Q: The target is the flagellar protein FliT from Piscirickettsiaceae.
Target sequence: MSNKAVKTYMSSIAKDQLILLSHSKNMLLLAQQHKFAELEVLQKQWQPLLEKMLNRYGEQLNIVRAVLLEDAQQMERVLLASQAELGQHFLQSVKANKSVRKYVEP
Starting nanobody, numbered straight along its chain: EVKLVESGGGLVQPGGSLRLSCAASGSIFFLSSMGWYRQTPGKQRDLVADITPNDSTNYGDSVKGRFTISRDNTKNTVYLQMNSLKPEDTAVYYCYGRPLFGPSYWGQGTQVTVSS

Predicted structure:
Amino acid sequence: MSNKAVKTYMSSIAKDQLILLSHSKNMLLLAQQHKFAELEVLQKQWQPLLEKMLNRYGEQLNIVRAVLLEDAQQMERVLLASQAELGQHFLQSVKANKSVRKYVEP
Amino acid sequence: EVKLVESGGGLVQPGGSLRLSCAASGSIFFLSSMGWYRQTPGKQRDLVADITPNDSTNYGDSVKGRFTISRDNTKNTVYLQMNSLKPEDTAVYYCYGRPLFGPSYWGQGTQVTVSS
Repeated sequence: MSNKAVKTYMSSIAKDQLILLSHSKNMLLLAQQHKFAELEVLQKQWQPLLEKMLNRYGEQLNIVRAVLLEDAQQMERVLLASQAELGQHFLQSVKANKSVRKYVEP
Repeated sequence: EVKLVESGGGLVQPGGSLRLSCAASGSIFFLSSMGWYRQTPGKQRDLVADITPNDSTNYGDSVKGRFTISRDNTKNTVYLQMNSLKPEDTAVYYCYGRPLFGPSYWGQGTQVTVSS
């Protein structure tokens, strides 16, 4: 079987790793731009996506773990800074986006 | 739909040791800080120990030097080794996971009792 079959095999995990990395970078970008409504949409998609990929690939995803963690840490800094700048009323709207609360409290 | 399962609690004499375990689903464990809080009746929950995804550890003052937190990424499990147990360590111990996105998760708790 041809070059096409080998290419498909090689691209499947690499494609899915890129999907995870892209999703993570897009969330970071939206956080940096203070586009919290759009961030909430991507954040809701993240948990099912991550769960699906971990079920499929298990430990093979460890190779991208460090990059995902770096994005997460940078996003946490941005969200904490945004919380410090927001009024109490707006903080209650941002609390409905659970990402911000979770990085401030255990 | 429980995503954190604690085990290892029980009754032990002063000076004894216990090891708590908390098994988590991979999607919780993969990028989360994991750790333990404890609660005695009538008091607020106190931090016991936590471990970041990068393996940095933090301990409550009353347990430093006696307790050790660790994680096993291949088993999606966090451990609390408790040595030199004292009666004041008696509490319900709660495992928690603080993922990057989504809500924090808590276990149902496991009782640790240190008594002669």
Everything said here about structure or binding comes from a structure prediction model, not from a laboratory test. The first round is L100->P, in the CDR3 loop. A colleague thinks this variant is predicted to bind more poorly than the incumbent, here the starting design. Is that so?

A: No, it is predicted to bind more strongly, and it becomes the incumbent. L100 packs against the target's A72, and P100 still does. The modelled pose shifts, and N54 in CDR2 gains a hydrogen bond to the target's Q73. Proline's stiffer backbone may help hold the loop in a favorable shape, though that is an inference.

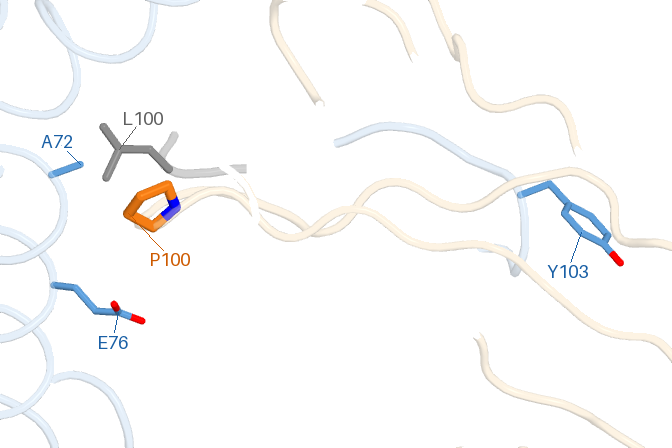
Binder L100->P, with the old side chain in gray, the new one in orange and the target's A72, E76 and Y103 in blue. These views use one predicted model apiece and draw its polar contacts as dashes; some don't hold up in repeat predictions, and the text doesn't count them.

Q: Next is F30->D, in CDR1. How is it predicted to fare compared with the incumbent?

A: It fares far worse, so the incumbent stays. F30 sits among the target's L50, L54 and L61 and the side chain of R65, and its backbone hydrogen-bonds to R65. With D30, the model finds no placement it trusts. A charged side chain probably suits that greasy cluster badly, even with a positive arginine beside it.

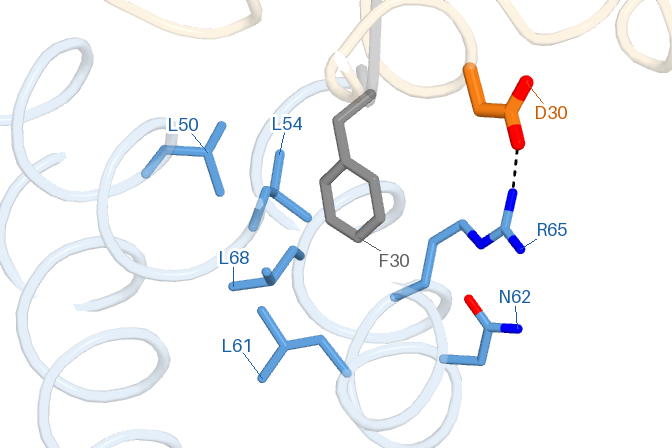
Binder F30->D beside the target's L50, L54, L61, N62, R65 and L68.

Q: Would Y105->N, late in CDR3, hurt the binder's predicted grip on the target?

A: No, binding is expected to hold about steady, and the incumbent is kept. Neither Y105 nor N105 has a lasting contact with the target. The pose moves somewhat, but swapping an aromatic side chain for a small polar one matters little where it touches nothing, which probably explains the result.

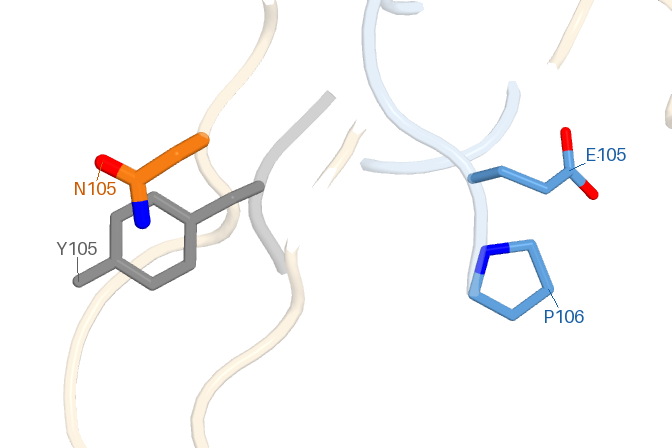
Binder Y105->N, with the target's E105 and P106.

Q: Does S27->A, in CDR1, bind more tightly than the incumbent in the predictions?

A: No, predicted binding is essentially unchanged, and the replacement is not carried forward. S27 packs against the target's E51. A27 does too, and its backbone also picks up a hydrogen bond to the target's Q47 as the pose shifts. Serine and alanine are close in size, so losing the hydroxyl seems to cost little here.

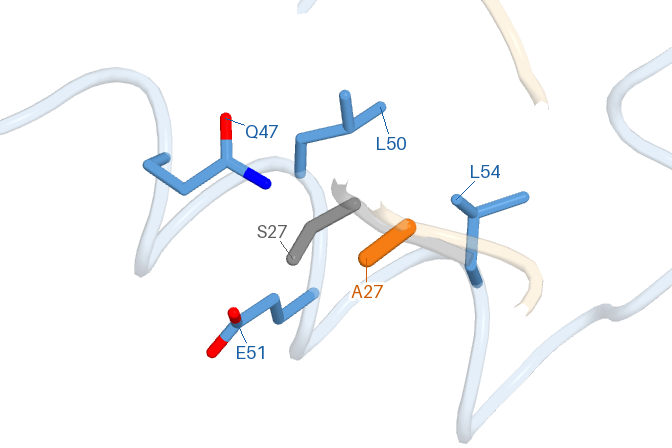
Binder S27->A, with the target's Q47, L50, E51 and L54.

Q: Claim: F30->K is predicted to be a better binder than the incumbent. Agree or disagree?

A: Disagree; it is predicted to bind far worse, and the incumbent stands. F30's packing on L50, L54, L61 and R65 of the target has no dependable replacement, because the model cannot settle on a pose for K30. A positive charge near the target's own R65, in mostly greasy surroundings, is a likely reason.

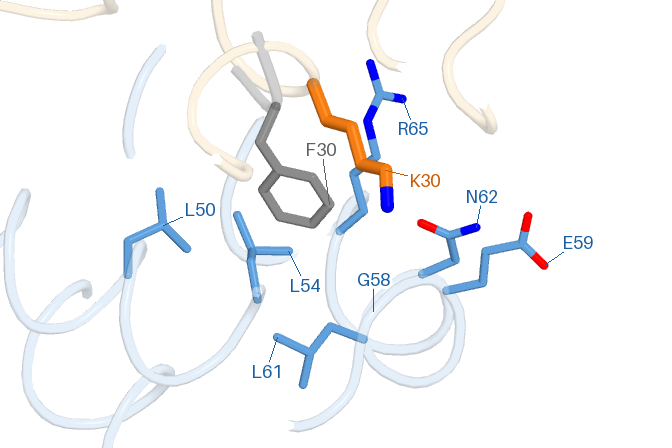
Binder F30->K laid onto the earlier design's pose, near the target's L50, L54, G58, E59, L61, N62 and R65.

Q: The same colleague expects P103->A, in CDR3, to be predicted a poorer binder than the incumbent. Is that right?

A: No, predicted binding is comparable, and the incumbent does not change. Neither P103 nor A103 keeps a steady contact with the target. The pose shifts and N54 loses its hydrogen bond to the target's Q73, yet the prediction barely registers it. The contacts alone don't say what makes up for that loss.

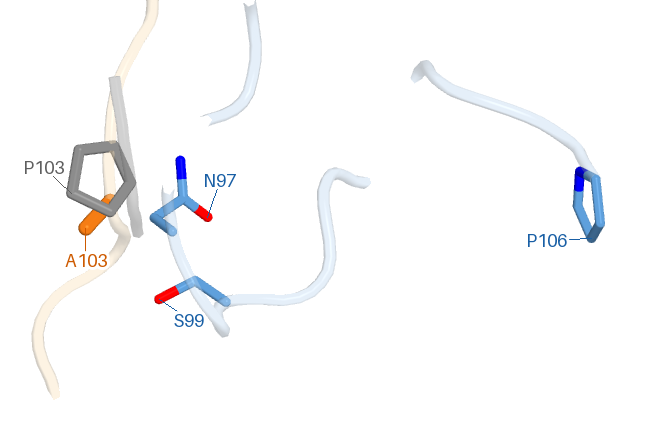
Binder P103->A, with the target's N97, S99 and P106.

Q: How is F101->G, in CDR3, predicted to fare against the incumbent?

A: It fares far better, and it is carried forward as the new incumbent. F101 packs on the target's M27, Q43, M75 and L79. G101 has no side chain to do that; instead its backbone hydrogen-bonds to the target's Q43 and E76. The pose shifts too: V2 now packs on Q47, while S27 packs on L50 and its backbone bonds to E51. Removing the bulky ring may let the binder sit closer, an inference that fits these added contacts.

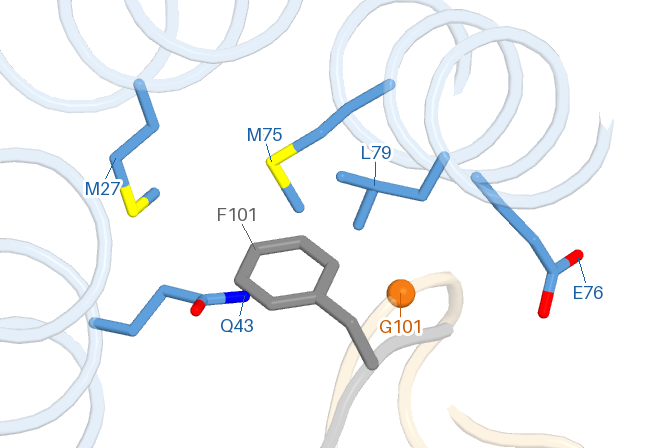
Binder F101->G, with the target's M27, Q43, M75, E76 and L79.

Q: Would P53->L, in CDR2, hurt the predicted grip on the target?

A: Yes, it is expected to weaken binding, so the incumbent remains. P53 packs on the target's L69, and its backbone hydrogen-bonds to R65. L53 keeps the packing but not the hydrogen bond, and the pose shifts. Losing that bond is the likeliest cost, since the greasy contact survives.

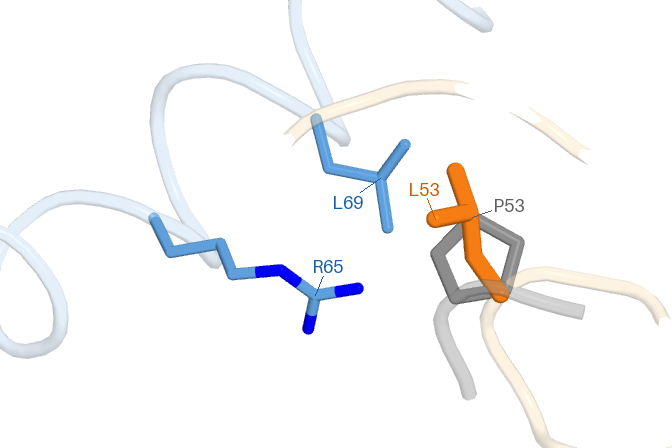
Binder P53->L, with the target's R65 and L69.

Q: With respect to the target, is R98->G, in CDR3, predicted to bind more tightly than the incumbent?

A: No, predicted binding is weaker, and the replacement is dropped. R98 forms a salt bridge with the target's E76, whereas G98 has no steady contact at all. The pose shifts and P100 adds packing on the target's L69, but this apparently doesn't make up for the lost pairing of opposite charges.

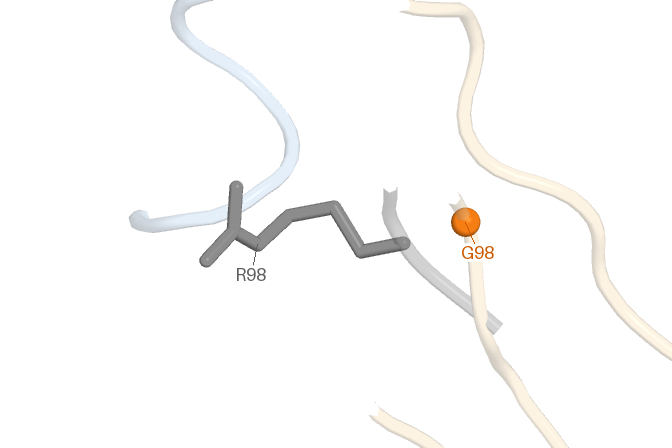
Binder R98->G, with the old binder laid onto the new pose and no target residue close enough to be drawn.

Q: Claim: P100->F is a better binder than the incumbent in the predictions. Agree or disagree?

A: Disagree; it is predicted to bind far worse, and the incumbent holds its place. On paper little changes locally: P100 packs on the target's A72, Q73 and E76, and so does F100. But the pose shifts and V2 loses its packing on Q47. The larger ring also gives up proline's stiff backbone, which may be part of the trouble.

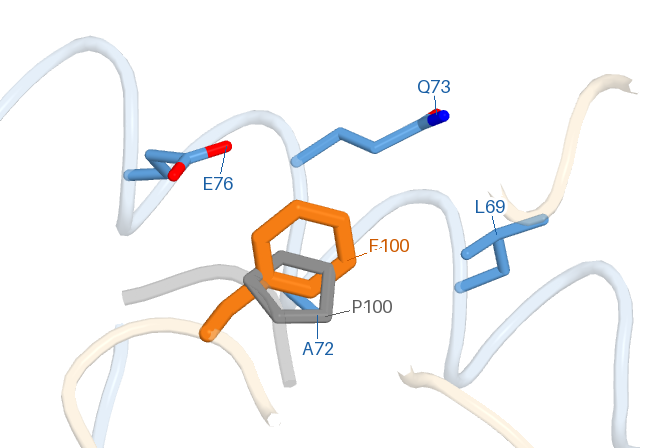
Binder P100->F, with the target's L69, A72, Q73 and E76.

Q: My colleague now thinks P53->W is predicted to bind more poorly than the incumbent. Is that true?

A: Yes, your colleague is right about the prediction, and the incumbent stays. W53 packs on both R65 and L69 of the target, more than P53 does, but the backbone hydrogen bond to R65 is gone. P100 gains packing on L69, and the binder's R71 no longer sits near the like-charged R65. As with L53, the missing hydrogen bond is the plausible cause.

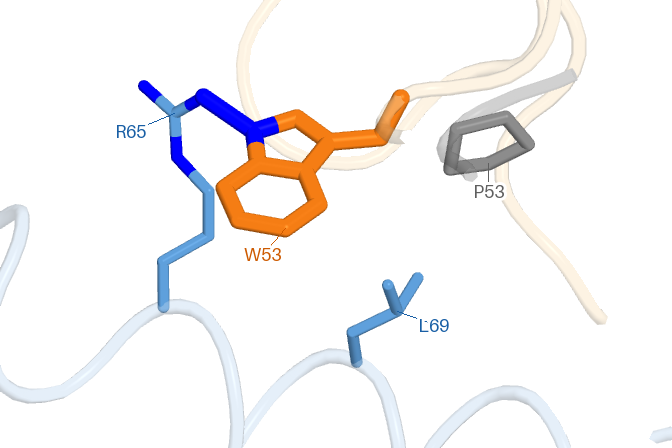
Binder P53->W, with the target's R65 and L69.

Q: How is L31->P, in CDR1, predicted to fare against the incumbent?

A: It fares far worse, and it is not kept. L31 packs on the target's L68 and L69, a greasy pairing of like with like. With P31 the model gives no pose worth trusting. Proline is greasy too, so its different shape and stiff backbone are the more likely problem.

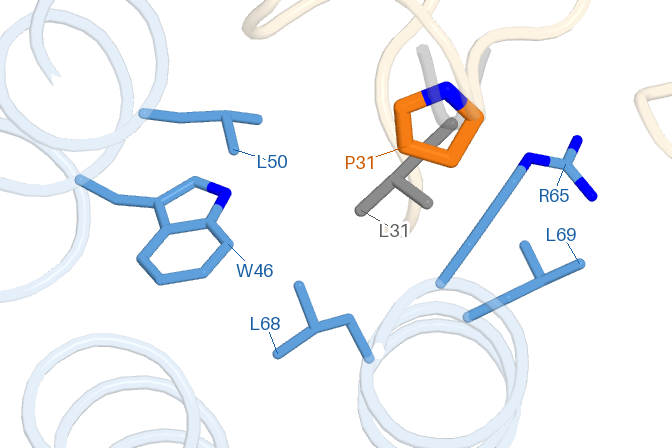
Binder L31->P laid onto the earlier design's pose, near the target's W46, L50, R65, L68 and L69.

Q: Would Y105->G weaken the binder's predicted hold on the target?

A: Yes, binding is expected to be weaker, leaving the incumbent in place. Y105 only grazes the target's Q47, and G105 has no steady contact. V2 also loses its packing on Q47. The contacts explain this only in part; glycine's extra flexibility may unsettle the loop.

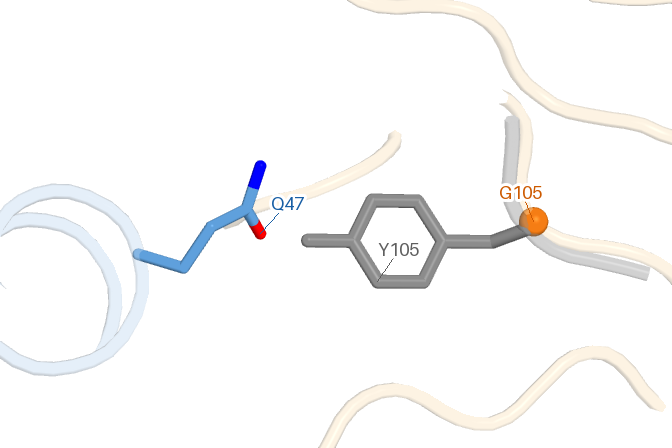
Binder Y105->G, with the target's Q47.

Q: Is L31->W predicted to bind the target more tightly than the incumbent?

A: No, predicted binding is far weaker, and the incumbent is unchanged. L31's packing on the target's L68 and L69 is not reliably replaced, since no trustworthy pose emerges for W31. Tryptophan is greasy but much larger, so it is probably too big for the space leucine fills.

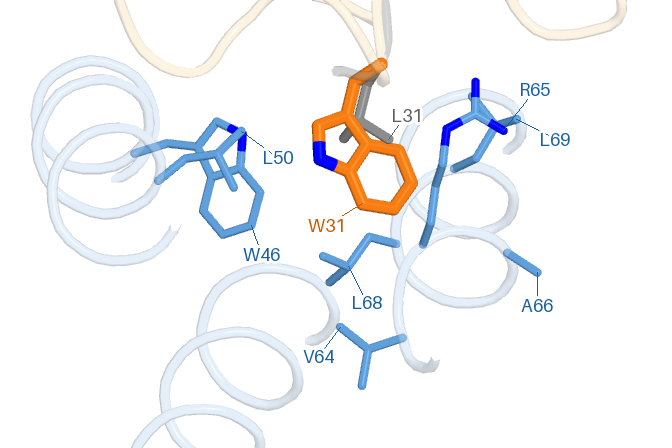
Binder L31->W laid onto the earlier design's pose, near the target's W46, L50, V64, R65, A66, L68 and L69.

Q: Claim: N54->I, in CDR2, is predicted to be a better binder than the incumbent. Agree or disagree?

A: Disagree; it is predicted to be far worse, and the incumbent stays. N54 hydrogen-bonds to the target's Q73. I54 cannot do so through its side chain and makes only slight contact with L69. The damage spreads: V2 loses Q47, and S27 loses both its packing on L50 and its backbone bond to E51. A greasy side chain seems a poor partner for polar Q73.

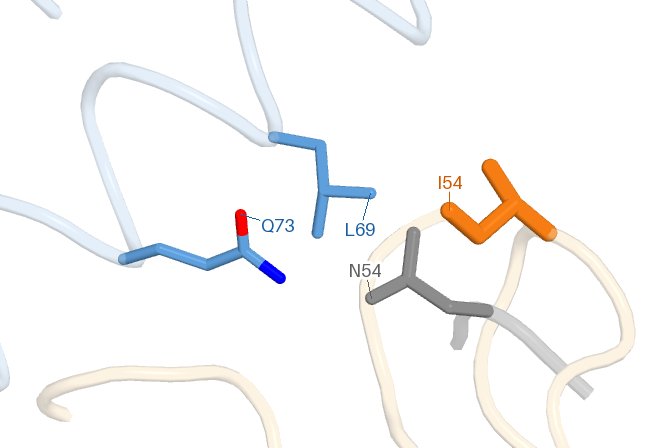
Binder N54->I, with the target's L69 and Q73.

Q: Is P100->R predicted to bind more poorly than the incumbent, as my colleague believes?

A: Yes, far more poorly, so P100 is retained. R100 still packs on the target's A72 and Q73, and it forms a salt bridge with E76, where P100 only packs. The contacts therefore don't explain the drop. Losing proline's stiffness is one possibility, and it would fit F100 as well.

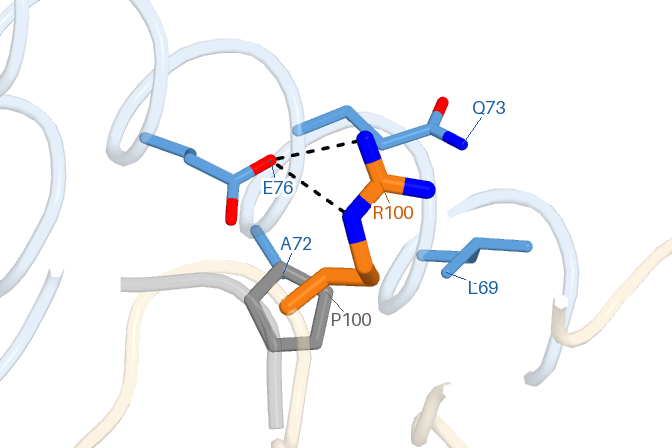
Binder P100->R, with the target's L69, A72, Q73 and E76.

Q: And L31->V: how is it predicted to fare compared with the incumbent?

A: It fares far worse, and the incumbent stands. Valine is greasy like leucine but a little smaller, yet the model has no confidence in any pose for V31, and the packing on the target's L68 and L69 can't be relied on. Leucine's particular size and shape seem to matter, though so large a penalty for so small a change is not fully explained.

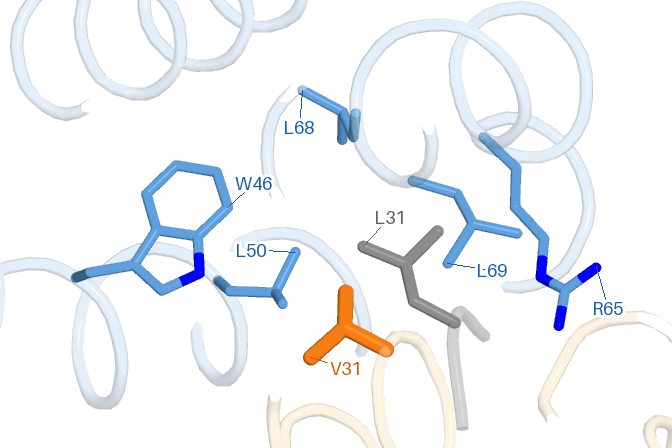
Binder L31->V, with the target's W46, L50, R65, L68 and L69.

Q: Would F30->S hurt the predicted grip?

A: Yes, it is expected to weaken binding greatly, and the incumbent is kept. F30's packing on the target's L50, L54, L61 and R65 has no dependable successor, as the model reaches no firm pose for S30. Serine is small, polar and uncharged, so charge can't be the whole story at this position; losing the large greasy ring is the common thread.

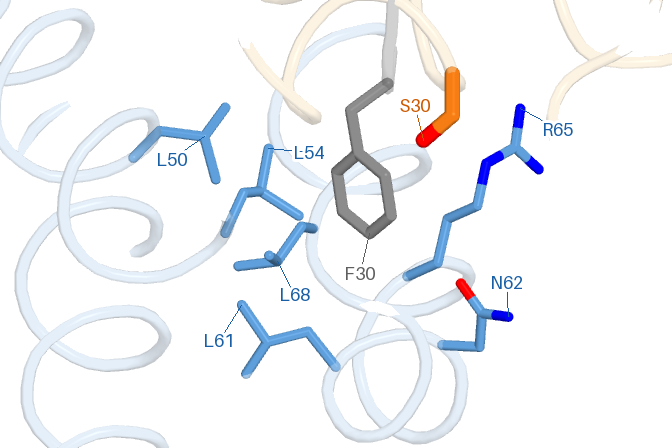
Binder F30->S laid onto the earlier design's pose, near the target's L50, L54, L61, N62, R65 and L68.

Q: Which design finishes as the best?

A: The starting nanobody carrying L100->P/F101->G, predicted to bind far better than it did at the outset.
Final sequence: EVKLVESGGGLVQPGGSLRLSCAASGSIFFLSSMGWYRQTPGKQRDLVADITPNDSTNYGDSVKGRFTISRDNTKNTVYLQMNSLKPEDTAVYYCYGRPPGGPSYWGQGTQVTVSS

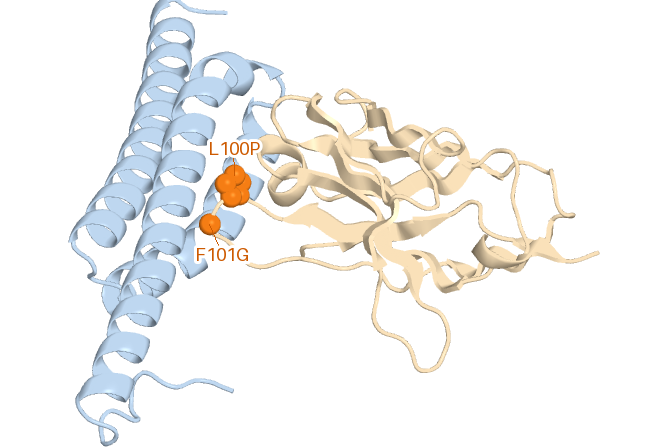
The whole final complex, with the target in pale blue, the binder in pale orange and the side chains that differ from the start as orange spheres.

Q: So what does this target want from a binder?

A: The predictions favor a greasy anchor in CDR1. Position 30 wants a large aromatic side chain among the target's L50, L54 and L61; acidic, basic and small polar replacements all fail there. Position 31 wants leucine against L68 and L69, since proline, tryptophan and valine all fare far worse.

Around that anchor, polar contacts matter. At position 53, keep proline, whose backbone bonds to R65; added greasy bulk doesn't compensate. At 54, asparagine suits Q73 and isoleucine does not, though P103->A loses that same bond at no clear cost. At 98, a positive side chain can pair with E76.

In CDR3, proline is favored at 100 over leucine, phenylalanine and arginine. Glycine is favored over phenylalanine at 101, where its backbone reaches Q43 and E76, though that was tried only with P100 in place. Position 27 tolerates serine or alanine, but was tested before F101->G added contacts there. Position 105 accepts asparagine in one background and loses out with glycine in another, so its lesson is less certain.

Above all, avoid polar or charged side chains at 30, any of the tested substitutes for leucine at 31, and bulk at 100 or 101 added merely to gain contact. More contact does not reliably mean better predicted binding.